The surface covered by the starting binder was a patchwork of strands, loops and a short helix, where aromatic side chains lay among charged ones. It belonged to a bacterial DUF985 domain-containing protein.

The target had this sequence: MRTAEFWIGRLGLERHPEGGWYRETYRSEGSYGFNGNSPFGSPRSYATSIFYLLEHGDRSRLHRIRSDEQWYFHAGSPLDVHCFPETGDPSLFTLGDDPNAGQVLHSWVSAGHWFGASLSEQADAPGTYALVSCVVAPGFDFRDLTFADPAALTAQFPAHAQIIEKLS

The starting design, a helical minibinder of 73 residues, had this one: YSAEAKRIARLILKYMNEENDELEQKAARKLRKSVDKGSEGFQLLQELGKKSDYSYKQQKKLFFLAIEVERAN

The two are predicted to dock like this:
Amino acid sequence: MRTAEFWIGRLGLERHPEGGWYRETYRSEGSYGFNGNSPFGSPRSYATSIFYLLEHGDRSRLHRIRSDEQWYFHAGSPLDVHCFPETGDPSLFTLGDDPNAGQVLHSWVSAGHWFGASLSEQADAPGTYALVSCVVAPGFDFRDLTFADPAALTAQFPAHAQIIEKLS
Amino acid sequence: YSAEAKRIARLILKYMNEENDELEQKAARKLRKSVDKGSEGFQLLQELGKKSDYSYKQQKKLFFLAIEVERAN
Repeated sequence: MRTAEFWIGRLGLERHPEGGWYRETYRSEGSYGFNGNSPFGSPRSYATSIFYLLEHGDRSRLHRIRSDEQWYFHAGSPLDVHCFPETGDPSLFTLGDDPNAGQVLHSWVSAGHWFGASLSEQADAPGTYALVSCVVAPGFDFRDLTFADPAALTAQFPAHAQIIEKLS
Repeated sequence: YSAEAKRIARLILKYMNEENDELEQKAARKLRKSVDKGSEGFQLLQELGKKSDYSYKQQKKLFFLAIEVERAN
């Protein structure tokens, strides 16, 4: 198995201030001209894609965006993606390459759902990582991103307080 | 948001537009001190950024700066 350092160098990944490494590799030159009839309020590219690498001790902080986000596993240890919908129960999918362990190569987060990610606890040790791609369509825009308020989310889902704290 | 916090946030955008990293960082530290919670500083910068006609590169820079403001003591 390749190391995190191999992928960071090979793919030209840059450090994300919230943790992990990423690089946007695709942004459609064309865009949807969203006007007053859309939740975006301004144009968005058709789609964007990044590589994203999370090492031991990294996490993707709980946030939401206004587009669906597709997650694709490439390499490393299993990665848990925790989802908190507006209504209904929280859910989890684990990206990885072992289907007998219930891991999936691909899944997604629906627009408007809160989500965050960290290495699966059983596989999270010094030197481990997960390499994935995240595809957003309509394309990613920082103006769509909102971080969750952990106190508010814990009040709604008190049984998940520990994971909410970890991903905040 | 206080009038002081709003004024400092607008200065941050001004210095960012001028590419004056030293004054931008100084103003970011001052913004953090002008709000009770770092998250308020983050939110104010995001709200002002949404009103701006920023390129993707400028939006990214503002977003990362807002995270720095949020995390500062």

All the structures and binding effects here were computed, and none was measured. Every replacement was made in the binder, and each round began from the current lead, initially the starting design.

Round one combined S52W and K60A. Ser52, in a loop, grazed the target's Arg143, while Lys60, on helix 4, formed a salt bridge with its Glu14, hydrogen-bonded to Tyr22 and rested against Phe142. Scoring placed the pair below the current lead in predicted binding. Trp52 found no lasting partner, and Ala60 kept only Phe142. Losing lysine's polar links may have contributed, although neither replacement was tested alone.

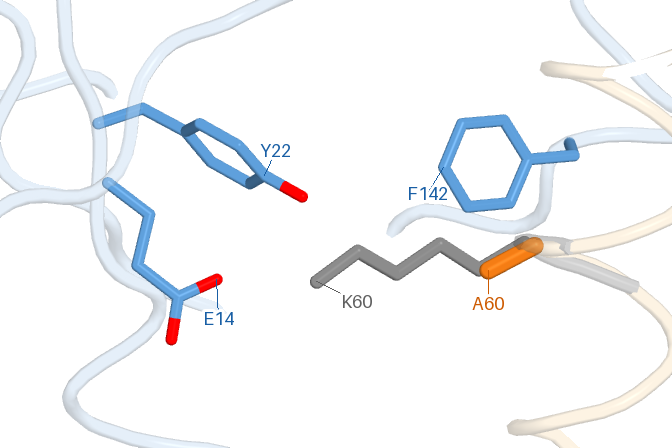
K60A is shown with the old side chain in gray, the new one in orange, and target residues Glu14, Tyr22 and Phe142 in blue. The close-ups each come from a single predicted structure, whose polar contacts are dashed; the text follows the consensus of the predictions, so the two can differ.

Round two tried I67M and E70I, farther along helix 4. Ile67 touched the target's Pro17, Glu18 and Phe147, and Glu70 paired with its Arg61 while lying near Glu18. Once assessed, the binder was predicted to fall far short of the current lead. It could not be placed reliably on the target, so no new contacts were available to explain why.

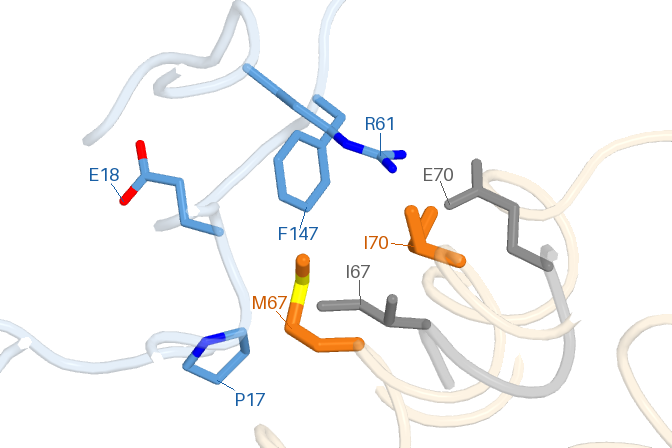
I67M and E70I appear beside target Pro17, Glu18, Arg61 and Phe147.

Round three brought Q59W, K60I and I67N. Gln59, also on helix 4, lay against the target's Phe142 and Arg143; Lys60 reached its Glu14 and Tyr22, and Ile67 its Pro17 and Phe147. Per the model, these replacements probably impaired recognition severely. No dependable arrangement emerged. Exchanging polar and nonpolar side chains may have mismatched the helix to this surface.

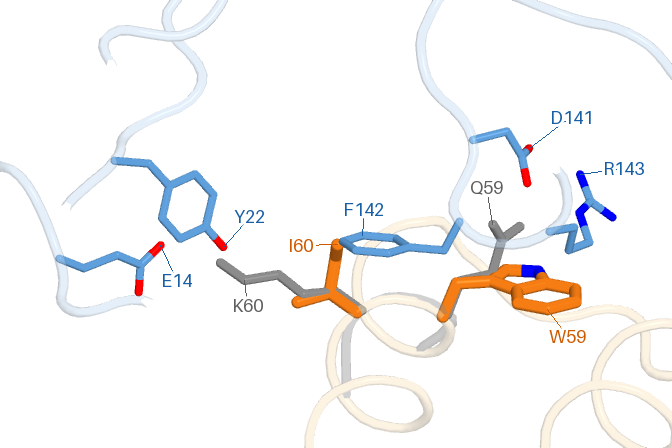
K60I and Q59W are laid onto the earlier pose, near target Glu14, Tyr22, Phe142 and Arg143.

In round four came K60F, I67N and E70W, replacing the residues that bridged to the target's Glu14 and Arg61 and the isoleucine against its Pro17. Scoring put predicted binding far below the current lead, and the binder's position was unresolved. Bulky rings cannot form salt bridges, which was one possible cost.

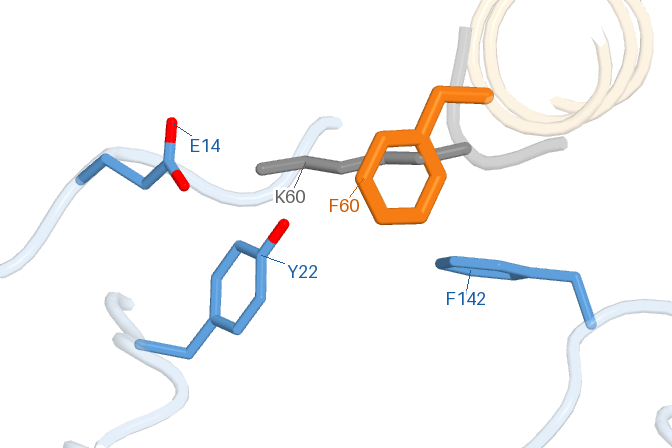
K60F is overlaid on the earlier pose with target Glu14, Tyr22 and Phe142.

Round five introduced F42M, F63L and F64S. Phe42, on helix 3, touched the target's Phe147. On helix 4, Phe63 nestled against the target's Phe142, Leu145 and Phe147, and Phe64 against its His16, Pro17 and Tyr22. On assessment, the binder was expected to underperform the current lead by a wide margin. No trustworthy complex resulted, perhaps because so much aromatic packing surface went at once.

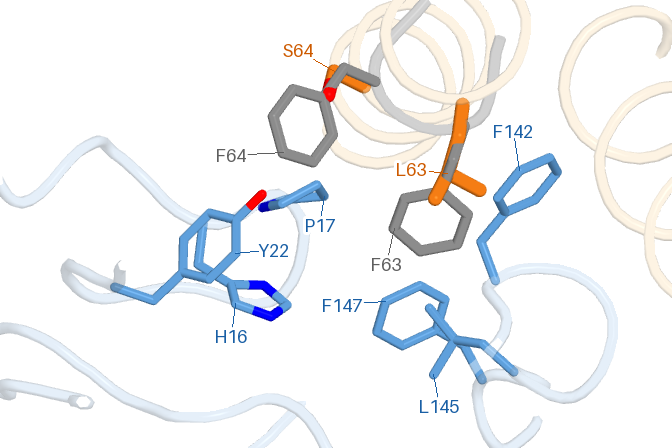
F63L and F64S are drawn with target His16, Pro17, Tyr22, Phe142, Leu145 and Phe147.

Round six made F42I and F63G, at the phenylalanines that shared the target's Phe147. According to the model, recognition probably suffered greatly, and the binder had no clear placement. Glycine offers no side chain and tends to loosen helices, and either effect could have contributed.

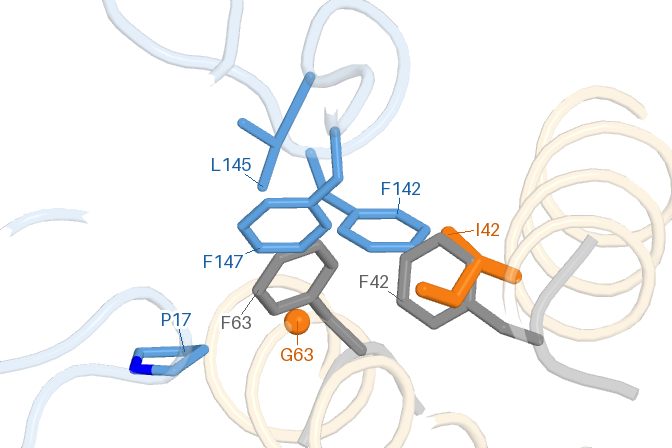
F63G and F42I appear with target Pro17, Phe142, Leu145 and Phe147.

Round seven combined Y56L, K60Q and F63I. Tyr56, on helix 4, hydrogen-bonded to the target's Glu24 and leaned on its Arg27 and Phe142, a ring that Lys60 and Phe63 also touched. Scoring left the variant far beneath the current lead in predicted binding. With no reliable structure to inspect, poorer packing around that ring remained a guess.

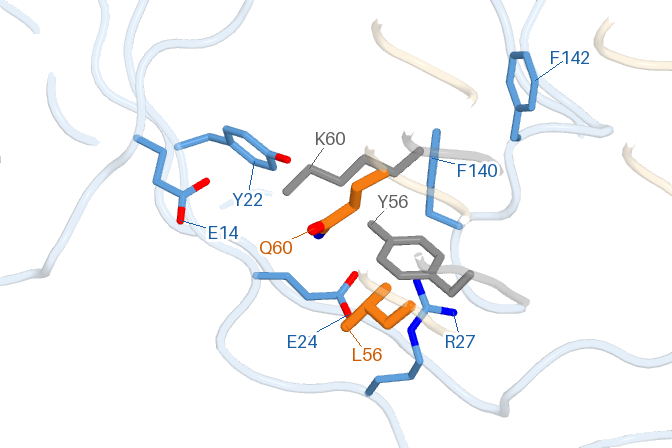
Y56L and K60Q are shown near target Glu14, Tyr22, Glu24, Arg27 and Phe142.

Round eight tried Q59R, F63V and F64Y, where the old residues covered the target from Arg143 across Phe142 to Pro17. When assessed, this binder was predicted to underperform the current lead. Arg59 formed a salt bridge with the target's Asp141 but sat near its positive Arg143, and Tyr64 hydrogen-bonded to its Tyr22. Val63 held Phe142 while losing Leu145 and Phe147. The added polar contacts apparently did not offset the thinner packing and possible repulsion.

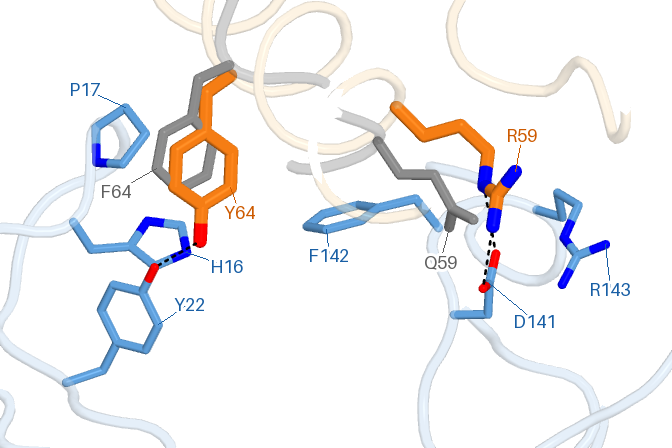
F64Y and Q59R are drawn beside target Pro17, Tyr22, Asp141, Phe142 and Arg143.

Round nine brought I67R and R71Y. Ile67 lay on the target's Pro17, Glu18 and Phe147, and Arg71, near the end of helix 4, hydrogen-bonded to the Pro17 backbone. Per the model, the pair probably impaired recognition. Arg67 kept the packing and paired with Glu18, but approached the target's Arg61, to which Tyr71 now hydrogen-bonded. Repulsion between the arginines, or the lost backbone bond, may have outweighed the gains.

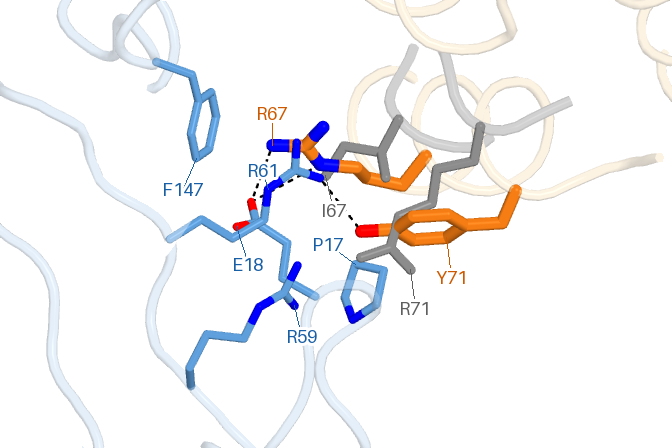
I67R and R71Y appear with target Pro17, Glu18, Arg59, Arg61 and Phe147.

Round ten made F42L, K60R and F63Q. Both phenylalanines had touched the target's Phe147, and the lysine its Glu14 and Tyr22. Scoring placed predicted binding far below the current lead, without a credible bound arrangement. Polar glutamine plausibly suited the hydrophobic patch poorly, though its share could not be separated.

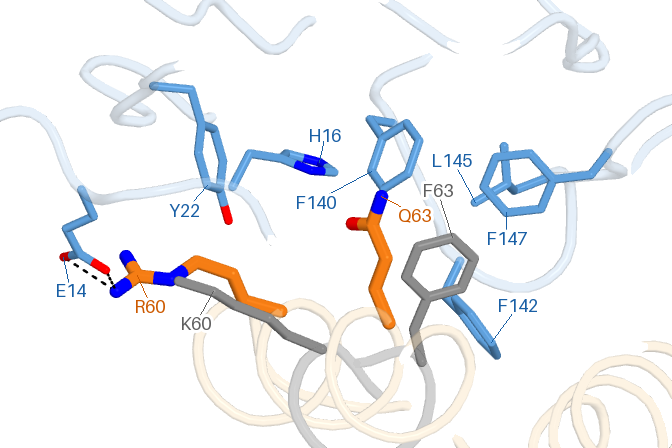
F63Q and K60R are shown with target Glu14, Tyr22, Phe142, Leu145 and Phe147.

Round eleven combined Y56W, K60N and R71T, at residues that hydrogen-bonded to the target's Glu24, Tyr22 and Pro17 backbone, respectively. On assessment, the binder was predicted to perform about like the current lead, which stayed in place. Trp56 rested on the target's Arg27, Asn60 only brushed the surface, and Thr71 made no lasting contact. Meanwhile, the binder's Phe42 and Gln46 picked up the target's Phe142, which may have compensated.

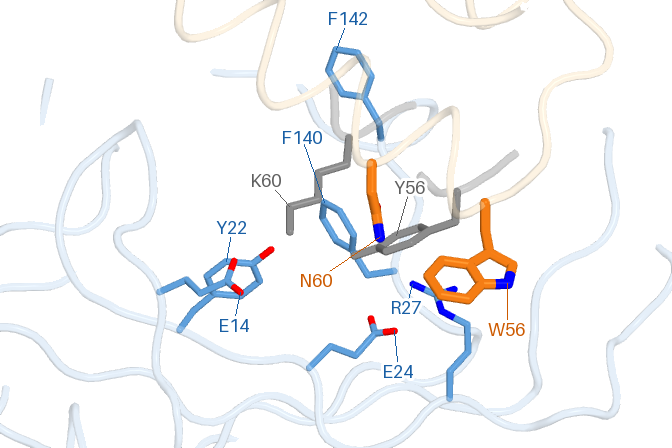
Y56W and K60N are drawn near target Glu14, Tyr22, Glu24, Arg27 and Phe142.

Round twelve tried K50Q and E68K. Lys50, on helix 3, lay against the target's Arg143 and close to its positive Arg66, while Glu68, on helix 4, had no regular target partner. Scoring placed the pair far above the current lead in predicted binding, and both were carried forward.

Neither new side chain held a steady contact with the target, but the binder shifted. Its Asn17, on helix 1, now hydrogen-bonded to the target's Arg66 and the backbone of Arg143, while some packing was lost, including that of the binder's Phe42 on the target's Phe147. Removing a positive charge beside those arginines may have let helix 1 settle in, although the effect of E68K was not separated.

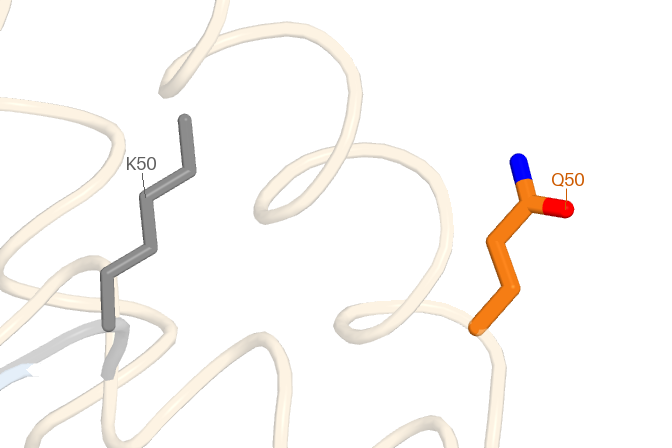
K50Q is shown with the old binder laid onto the new pose and no target residue close enough to draw.

Round thirteen applied K60A and I67S to this new lead, in which Lys60 still engaged the target's Glu14, Tyr22 and Phe142, and Ile67 its Pro17 and Phe147. Once assessed, the binder was expected to trail the current lead badly. Its placement was uncertain; the smaller side chains may have surrendered polar links and packing together.

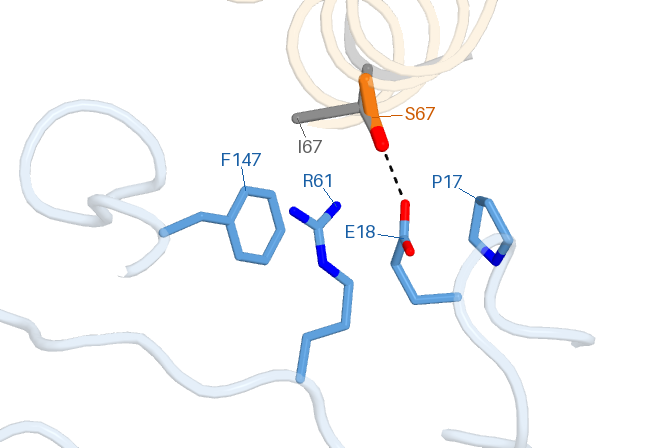
I67S appears beside target Pro17, Glu18, Arg61 and Phe147.

Round fourteen brought E19A and F63Y. Glu19, in a binder loop, formed salt bridges with the target's Arg44 and Arg143 and hydrogen bonds with its Gly41 and Ser42, though it lay near the negative Asp144. Phe63 sat among the target's Pro17, Phe142, Leu145 and Phe147. Per the model, recognition was probably much weakened, and no convincing complex formed. Alanine could not supply glutamate's polar network, and tyrosine's hydroxyl may have been awkward in nonpolar surroundings.

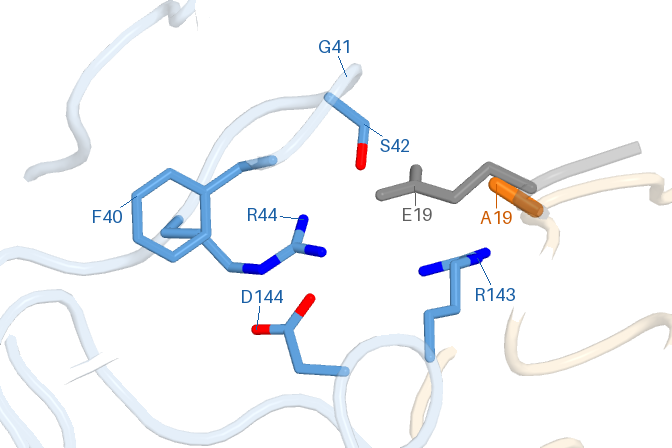
E19A is drawn with target Gly41, Ser42, Arg44, Arg143 and Asp144.

Round fifteen made M16F and Y56W. Met16, on helix 1, touched the target's Arg143, while Tyr56 now hydrogen-bonded to its Arg27 and lay against Asp141 and Phe142. Scoring put predicted binding far under the current lead. No firm placement was found, and crowding by the bulkier rings was only a possibility, since Trp56 had been accommodated in round eleven.

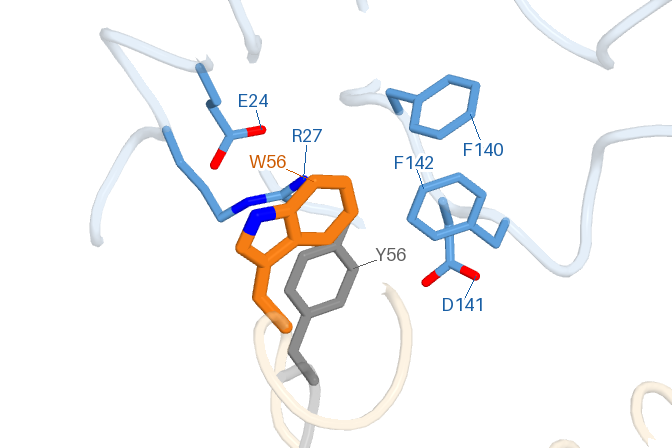
Y56W is shown near target Glu24, Arg27, Asp141 and Phe142.

Round sixteen paired M16K with K51L. Met16 rested on the target's Arg143, and Lys51, in a loop, had no consistent target contact. When assessed, the binder was predicted to underperform the current lead greatly. Lys16 touched the target's Phe142 and Arg143, Leu51 remained unengaged, and the binder's Phe63 and Ile67 both slipped off the target's Pro17. A positive charge beside Arg143 may have been unfavorable, but the contacts did not fully explain so large a drop.

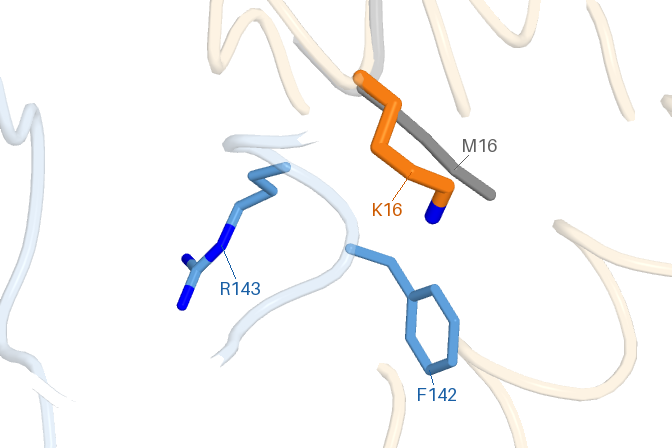
M16K appears with target Phe142 and Arg143.

Round seventeen tried Y56A, K60R and F63I. All the old residues touched the target's Phe142, with Tyr56 also reaching its Arg27, Lys60 its Glu14 and Phe63 its Phe147. By the model's account, recognition probably deteriorated sharply. Arg60 preserved the bonds to Glu14 and Tyr22 but left Phe142, Ala56 lost its hold, and Ile63 retained only Phe142. This suggested that the polar links could not make up for missing aromatic packing.

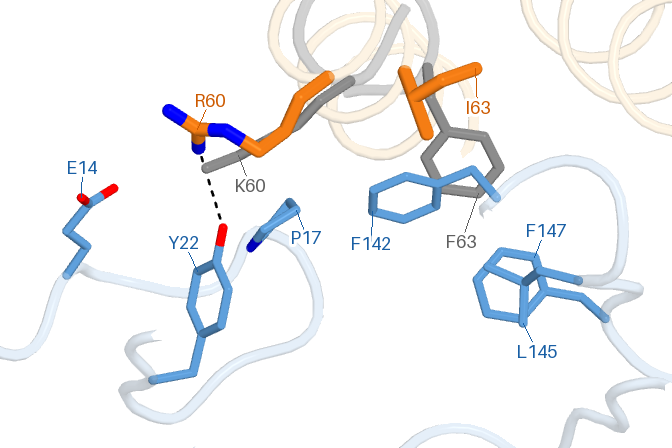
K60R and F63I are drawn beside target Glu14, Pro17, Tyr22, Phe142, Leu145 and Phe147.

Round eighteen combined D53E, I67E and E70I. Ile67 lay on the target's Pro17 and Phe147, while neither the loop residue Asp53 nor, in this lead, Glu70 touched the target steadily. Per the model, these replacements probably enhanced recognition, and the variant became the current lead. Glu67 kept the packing and added a salt bridge to the target's Arg61; Glu53 and Ile70 found no lasting partners. The binder's Met16 also gained the target's Phe142, and Gln59 hydrogen-bonded to its Arg143, although Arg71 lost its bond to Pro17 and neared the target's Arg59. The salt bridge was a plausible contributor, but no variant isolated it.

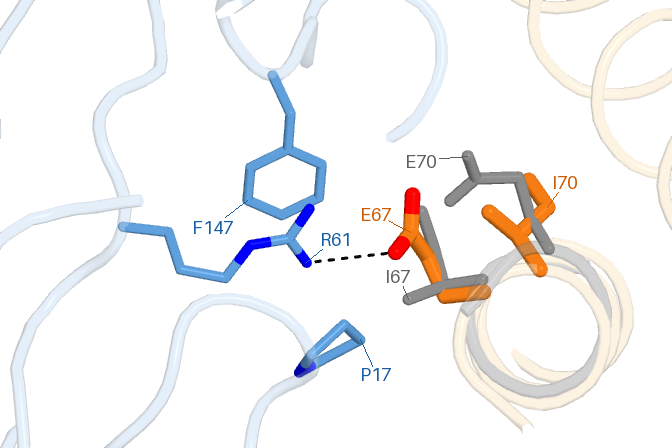
I67E and E70I are shown with target Pro17, Arg61 and Phe147.

That design was the best overall. It carried K50Q, D53E, I67E, E68K and E70I, and was predicted to bind far better than the start, with a confidently modelled interface.

Its sequence was: YSAEAKRIARLILKYMNEENDELEQKAARKLRKSVDKGSEGFQLLQELGQKSEYSYKQQKKLFFLAEKVIRAN

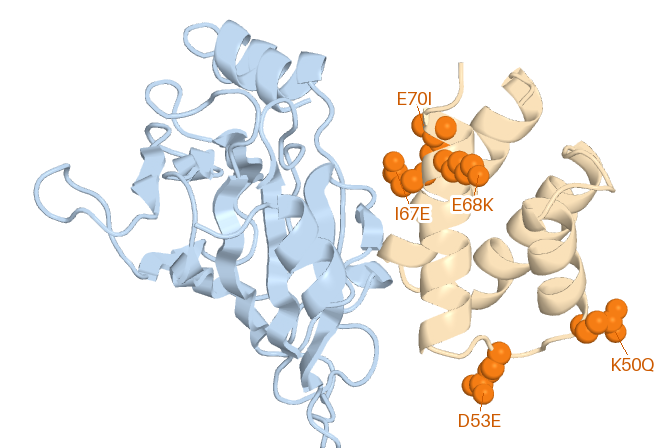
The whole final complex shows the target in pale blue, the binder in pale orange, and side chains that differ from the start as orange spheres.

So what did this target want from a binder? The predictions favored an aromatic core on helix 4, with Phe63 against the target's Pro17, Phe142, Leu145 and Phe147, Phe64 against its Pro17 and Tyr22, and Tyr56 against its Arg27. Around that core they favored Lys60 facing the target's Glu14, a glutamate at 67 facing its Arg61, and neutral or acidic partners for its Arg44, Arg66 and Arg143, supplied by the binder's Met16, Asn17, Glu19 and Gln59.

They disfavored designs with a positive charge near the target's arginines at binder positions 16, 50, 59 or 67, and every design that replaced Phe63. Since replacements always came in groups, each preference remained an inference, but together the predictions favored keeping the aromatic center intact and matching the charges at its rim.